# A nanobody against a RidA family protein, residue by residue

A phenylalanine sits on a helix among glutamates, an arginine and a lysine, a hydrophobic ring in a highly charged neighborhood. It belongs to the target, a RidA family protein from Alphaproteobacteria, and the binder facing it is a nanobody. All structures here are predicted, and all outcomes are calculated from their interfaces rather than measured.

Target sequence: MSAKAIVPSKLQEYYDDWRMSPGLEVDGFIFLTGFTGADPDGRMSQVPEEQMRFAFEKIGAVLKEAKLDFGAIVEMTTYHVGLRDHLEIFKQIRAEHVQEPYPAWTAIEVAGFVHEEAIIEIRVIARRKE

Starting nanobody: QVQLVETGGGLVQPGGSLRLSCTASGFTVSSSDMYWVRQAPGKGLEWLSGISGGSGKTSYARSVKGRFTISRDNAKNTLYLQMNSLQPDDTAVYFCVKSDRDEEEFKFYLYWGQGTQVTVSS

Structure prediction before any mutation:
């Protein structure tokens, strides 16, 4: 037995309804599911900045449940609709969260997400310190 | 009872300037994230600019950066958008937007003003 699901209570539907772990810890690495900016009712803000902030807030909730913070992130992949239009503001918001040593980062434009108003999804891998 | 009232729209010639005002009641502008959003005829909503609560950090969409300036007057509880070098494709209804975030519940609430019409035409 080496895998432990990390499920903040407000994200329980991910585990129960979608059969995916918000985070899954294996050998000190924590693999987070991708997060969009959707609220619990599935609504998506019409302000791109708010979607970006909510995606980070969900990541933060998973890390907090594991007793970690954003400094534990080692790898980040971000998927965008309208990447070039939003990159400047996304870099500003990302800079408010990521900490040294900075994670490896890939940003890529995609055609869309399940929710057609979504403009970002963020997936990270974290590592438990020590 | 959050209320947002936009004023200052109107007809202006290309190259002209306008300053939009958004008078807020029911909350303190300086403690909230505030945004300007527009909707051109037959088009969707376009986010333009934001100013963060507390710190006053500003952001701009690429289409308006360098021409538009967001600001606030805390004493008057009012948000502003200074629009310079206006072009015909800036014609739209402009909305002031307040965003509340509930970080523990991952919920957001957007509050919109009625909008003010800006028309750029020769």
């Amino acid at each position: 037995m080496s895998a432990k699901a990390i499920v903040p209570s407000k994200l329980q539907e991910y585990y129960d309804d979608w059969r995916m772990s918000p985070g899954l810890e294996v050998d000190g690495f924590i693999f987070l599911t991708g997060f969009t900016g959707a609220d619990p009712d599935g609504r998506m803000s019409q302000v791109p900045e708010e979607q970006m902030r909510f995606a980070f807030e969900k990541i933060g909730a998973v890390l907090k449940e594991a007793k970690l913070d954003f400094g534990a992130i080692v790898e980040m992949t971000t998927y965008h609709v309208g990447l070039r239009d939003h990159l400047e503001i996304f870099k500003q918001i990302r800079a408010e969260h990521v900490q040294e040593p900075y994670p490896a980062w890939t940003a890529i434009e995609v055609a869309g997400f399940v929710h057609e108003e979504a403009i970002i999804e963020i997936r990270v891998i974290a590592r438990r310190k020590e | 009872q959050v209320q947002l009232v936009e004023t200052g729209g109107g007809l202006v010639q290309p190259g002209g300037s306008l300053r939009l005002s958004c008078t807020a009641s029911g909350f303190t502008v300086s403690s909230s994230d505030m945004y300007w959003v527009r909707q051109a005829p037959g088009k969707g909503l376009e986010w333009l600019s934001g100013i963060s609560g507390g710190s006053g950090k500003t952001s701009y969409a690429r289409s308006v950066k360098g021409r538009f300036t967001i600001s606030r007057d805390n004493a008057k509880n009012t948000l502003y958008l200074q629009m310079n070098s206006l072009q015909p494709d800036d014609t739209a209804v402009y909305f002031c937007v307040k965003s509340d975030r509930d970080e523990e519940e991952f919920k957001f609430y957007l509050y919109w003003g009625q909008g003010t019409q800006v028309t750029v035409s020769s």

Numbering runs sequentially along each chain and follows no antibody scheme, which makes that phenylalanine target F54. Substitutions are always in the binder, whose variable loops are CDR1, CDR2 and CDR3. Each round is compared with the parent sequence, meaning the best design so far.

## CDR2 and the aromatic side chains

Round 1 makes K57I in CDR2, which underperforms in silico. The lysine forms a salt bridge with target E96, whereas the isoleucine variant cannot be placed reliably on the target. Isoleucine both removes the charge and branches close to the backbone, and this round alone cannot say which matters.

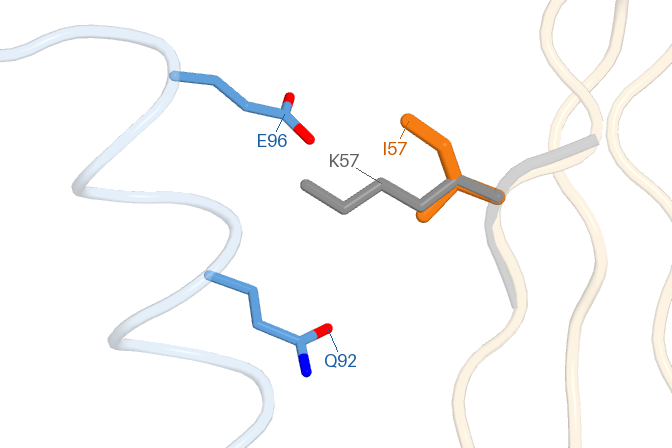
K57I near target Q92 and E96, with the variant laid onto the parent's pose, the old side chain in gray, the new one in orange and target residues in blue. In every panel, a dashed line is a polar contact in that particular model; the text follows the consensus of the predictions, so the two can differ.

In round 2, F106Q in CDR3 is disfavored by the calculation. The parent's ring lies against target K10, L11, P40, E57, K58 and A61, and no dependable binding geometry emerges with glutamine. Even charged residues such as lysine have hydrocarbon stems, so this patch probably suits a broad nonpolar ring better than a polar amide.

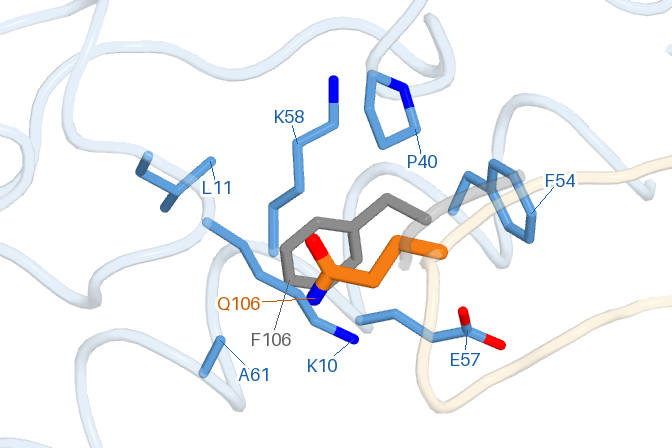
F106Q with target K10, L11, P40, F54, E57, K58 and A61.

Round 3 tests Y35K in CDR1 and is far inferior by the score. The tyrosine rests on target V47 and E50 and hydrogen-bonds to the latter. A lysine might seem a natural partner for that glutamate, yet the variant's placement is uncertain. A flexible charged chain apparently cannot replace the ring's packing.

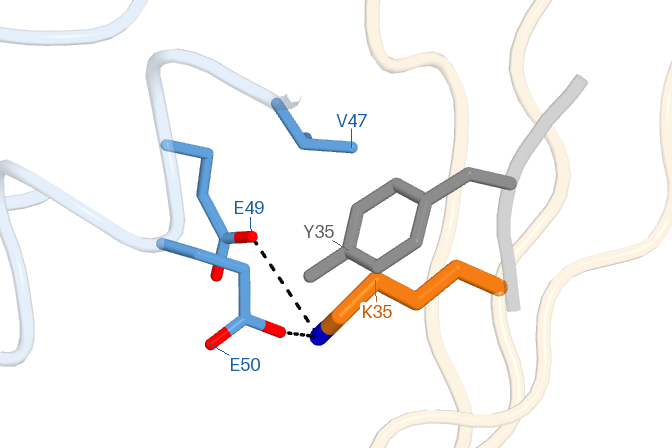
Y35K beside target V47, E49 and E50.

F108I, the CDR3 substitution of round 4, is predicted to be harmful. Binder F108 touches target F54 along with the target loop residues D39, R43, M44 and S45. Isoleucine is also hydrophobic but yields no trustworthy complex, suggesting that the size or flatness of the ring matters.

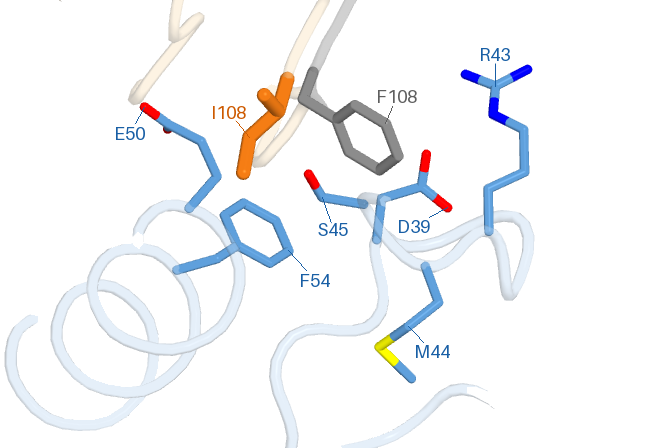
F108I among target D39, R43, M44, S45, E50 and F54.

Round 5 combines F108L and Y109P in CDR3, and the pair underperforms by a wide margin in silico. The ring against target F54 is again removed, and the model does not settle on a binding mode. Binder Y109 has no consistent target contact, but proline restricts the backbone and could distort the loop. This round cannot apportion the loss.

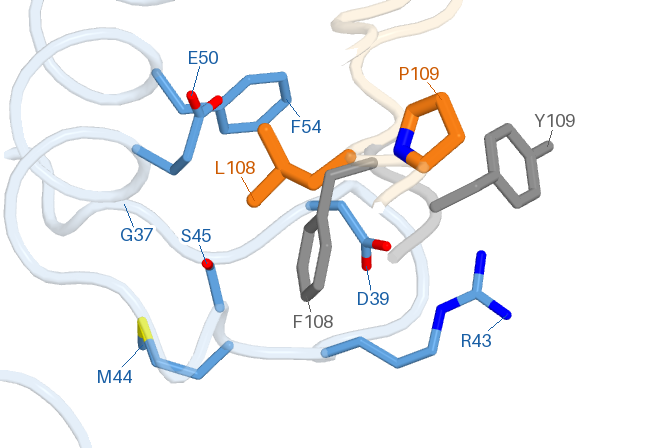
F108L and Y109P with target G37, D39, R43, M44, S45, E50 and F54.

Round 6 pairs Y35K with K107W in CDR3 and is strongly disfavored by the calculation. In the parent, Y35 meets target V47 and E50 while K107 leans on target P40; the variant's contacts cannot be read with confidence. Y35K alone already carries a large penalty, so we learn only that the tryptophan does not rescue it.

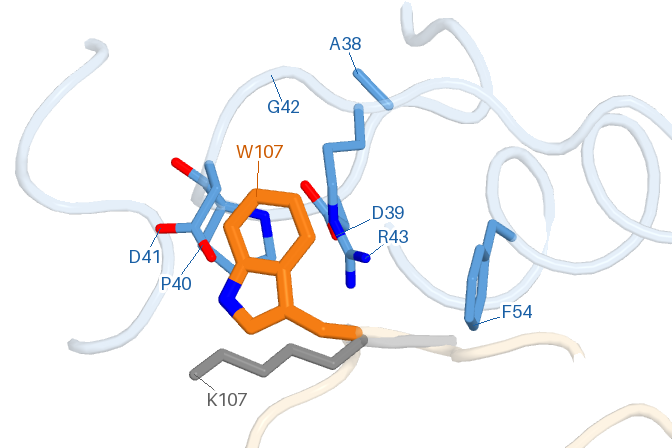
K107W, laid onto the parent's pose, near target A38 through R43 and F54.

## The CDR2 edge and the middle of CDR3

Round 7 tries K57N, which is predicted to be harmless but no improvement, so lysine stays. The salt bridge to target E96 dwindles to a glancing contact, while binder framework residue W47 gains packing against target I89. The charge at binder position 57 therefore looks dispensable, and isoleucine's trouble may lie in its shape.

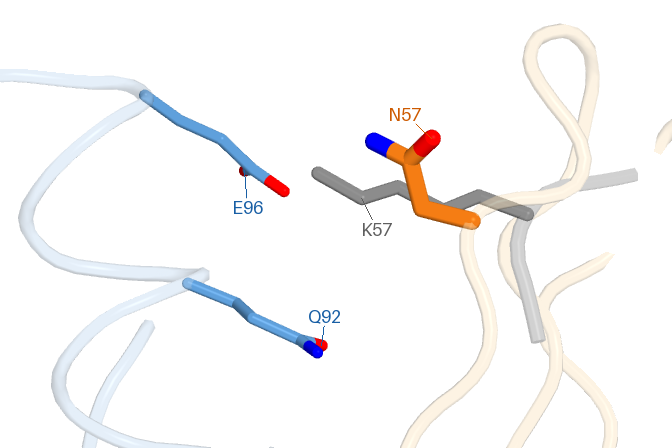
K57N near target Q92 and E96.

In round 8, K57L together with E103P in CDR3 comes out about level by the score, and neither is carried forward. Leucine trades the salt bridge for packing against target I89 and Q92. Proline keeps contact with target E57 while removing a negative charge beside it. Elsewhere, binder R101 loses its salt bridge to target E50, and binder F106 leaves target P40. Gains and losses may cancel, but the two substitutions are not separated here.

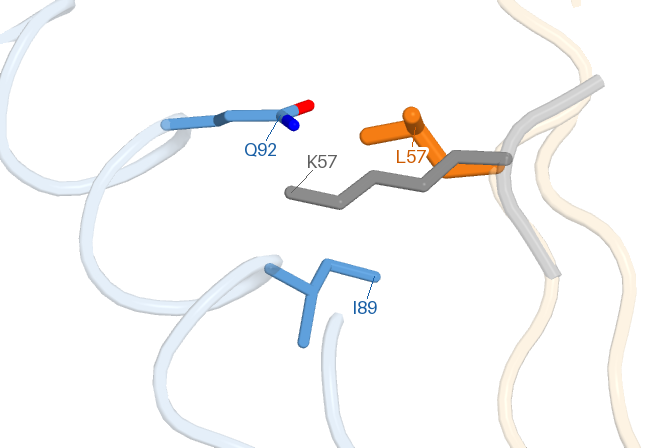
K57L with target I89 and Q92, the parent binder laid onto the new pose.

Round 9 makes F108L alone, and it is inferior by the score. The parent's contacts with target F54 and the nearby loop give way to an unresolved pose. Since both leucine and isoleucine fall short, this position seems to need its aromatic ring. The loss is smaller than in round 5, implying that Y109P adds harm there.

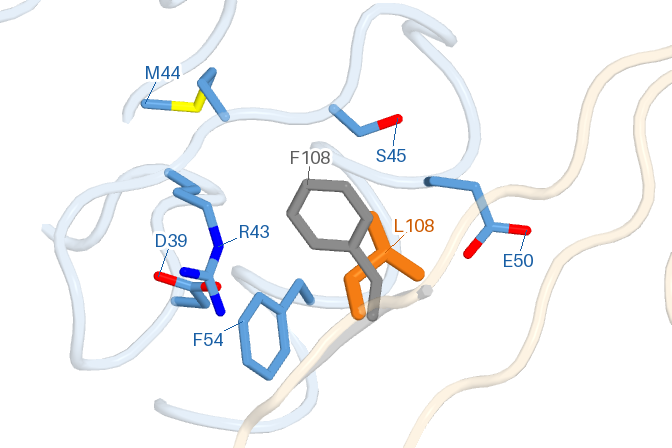
F108L among target D39, R43, M44, S45, E50 and F54.

Round 10 introduces S52R in CDR2, which is favored by the calculation and enters the parent sequence. The serine makes no lasting contact, whereas arginine reaches target E96 for a salt bridge and lies against target R53. Binder K57 also gains contact with target Q92, and binder R62 with target R84. Two arginines can stack despite their like charges, especially with an acid nearby, so the added contact plausibly outweighs the repulsion.

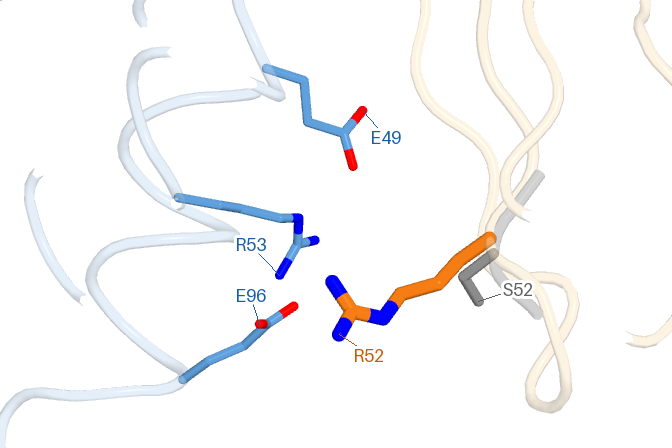
S52R with target E49, R53 and E96.

## The target's loops and the helix around F54

Round 11 combines Y35L and F106V, a pair predicted to be very harmful. In the parent, Y35 covers target V47, E49 and E50, and F106 spans the patch around target L11 and K58. With the smaller side chains, no convincing arrangement is found. Hydrophobicity alone seems insufficient, though neither substitution can be blamed individually.

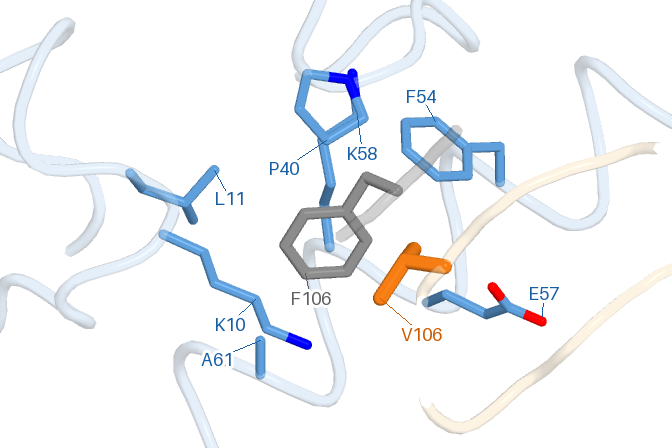
F106V with target K10, L11, P40, F54, E57, K58 and A61.

In round 12, the CDR3 pair K107R and Y109E outperforms the parent in silico, and both are kept. In this parent, K107 already forms a salt bridge with target D41. Arginine preserves it and adds packing against target P40, perhaps through its broad, flat tip. Binder position 109 has no regular target partner before or after.

Other contacts shift as well: binder R52 gains a salt bridge to target E49, while S59 loses its hydrogen bond to that residue, R101 its salt bridge to target E57, and F106 its contact with target A61. The credit belongs to the pair, since the new glutamate could act indirectly.

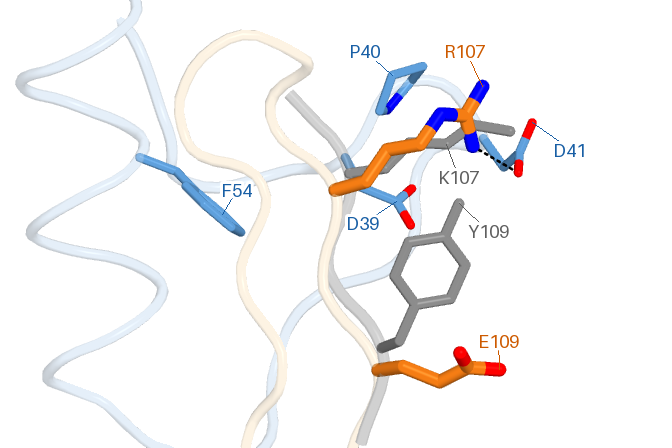
K107R and Y109E with target D39, P40, D41 and F54.

Round 13 makes E105F in CDR3, which is neutral in the calculation and is not retained. The glutamate packs and forms a salt bridge with target K10, while phenylalanine only grazes target P40. Binder R52 regains a salt bridge to target E96, which may offset the loss. An extra ring seems to offer little without a surface to cover.

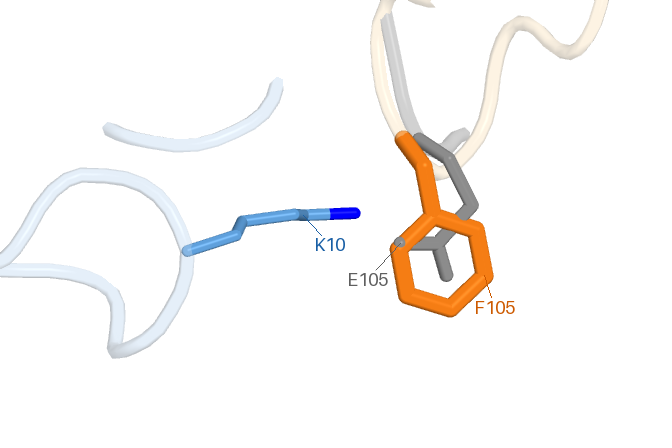
E105F near target K10.

Round 14 tests E103P alone; it is far superior by the score and joins the parent sequence. Both side chains touch target E57, but proline removes the repulsion between neighboring acids and may also stiffen CDR3. Binder R101 recovers its salt bridge to target E57, and binder L110 now meets target Q46. Target E50 loses both an unfavorable approach from binder D33 and its hydrogen bond to binder Y35.

The same proline is part of the tie in round 8. Either K57L masks its benefit there or the benefit depends on the substitutions adopted since.

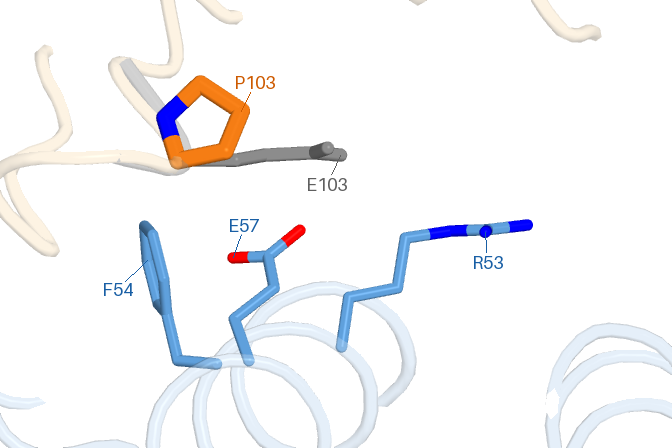
E103P beside target R53, F54 and E57.

Round 15 places F106R and L110R in CDR3, and the calculation heavily disfavors them. The parent's F106 contacts target L11, E57 and K58, and its L110 contacts target Q46 and V47. The variant has no well-defined position on the target. Burying charge against these partly nonpolar surfaces is a likely cost, although each arginine's share is unknown.

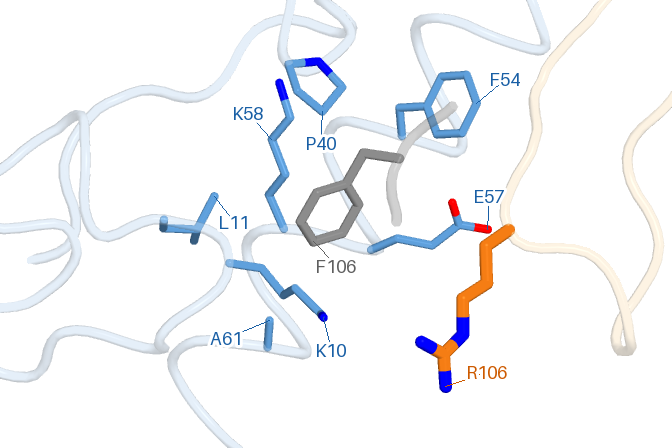
F106R, laid onto the parent's pose, with target K10, L11, P40, F54, E57, K58 and A61.

Round 16 joins R52Y in CDR2 with S99K in CDR3 and greatly underperforms in silico. In the parent, R52 lies against target R53 and S99 hydrogen-bonds to target E50; the variant's model is too uncertain to show what replaces them. Lysine may be too long for the serine's space, or tyrosine may suit the charged surroundings poorly, but neither is tested alone.

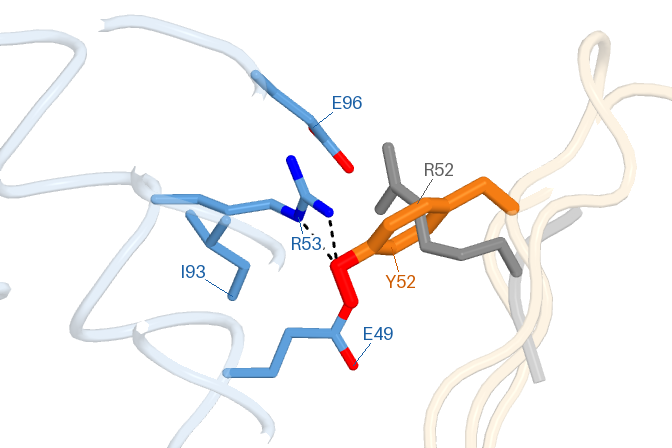
R52Y with target E49, R53, I93 and E96.

## The whole interface

The best design overall comes from round 14. It carries S52R, E103P, K107R and Y109E, is far superior to the start by the score, and has a confidently predicted interface.

Final nanobody: QVQLVETGGGLVQPGGSLRLSCTASGFTVSSSDMYWVRQAPGKGLEWLSGIRGGSGKTSYARSVKGRFTISRDNAKNTLYLQMNSLQPDDTAVYFCVKSDRDPEEFRFELYWGQGTQVTVSS

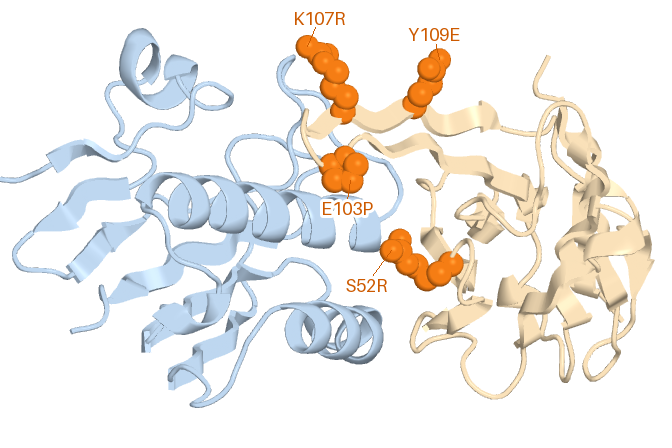
The whole final complex, with the target in pale blue, the binder in pale orange and the side chains that differ from the start as orange spheres.

Against this target, the predictions favor a binder built around aromatic rings: F108 against target F54 and the adjoining loop, F106 against target L11, E57 and K58, and Y35 against target V47, E49 and E50. The tyrosine's packing seems more important than its hydrogen bond, which the best design lacks.

Around these rings, the favored design meets target acids with basic or small polar side chains. Binder R101 pairs with target E57, R107 with target D41, and S99 with target E50, while framework R62 and K65 pair with target D85 and E88, though none of these pairings is tested in isolation. Single substitutions support a long arginine at binder position 52 and, most strongly, proline in place of the acid at 103. Binder position 57 tolerates asparagine, and 105 tolerates phenylalanine.

The predictions argue against replacing the rings at binder positions 35, 106 and 108 with aliphatic, polar or charged side chains, and against isoleucine at 57, an acid facing target E57 and, probably, proline at 109. They also disfavor arginines at 106 and 110 together, and tyrosine at 52 combined with lysine at 99.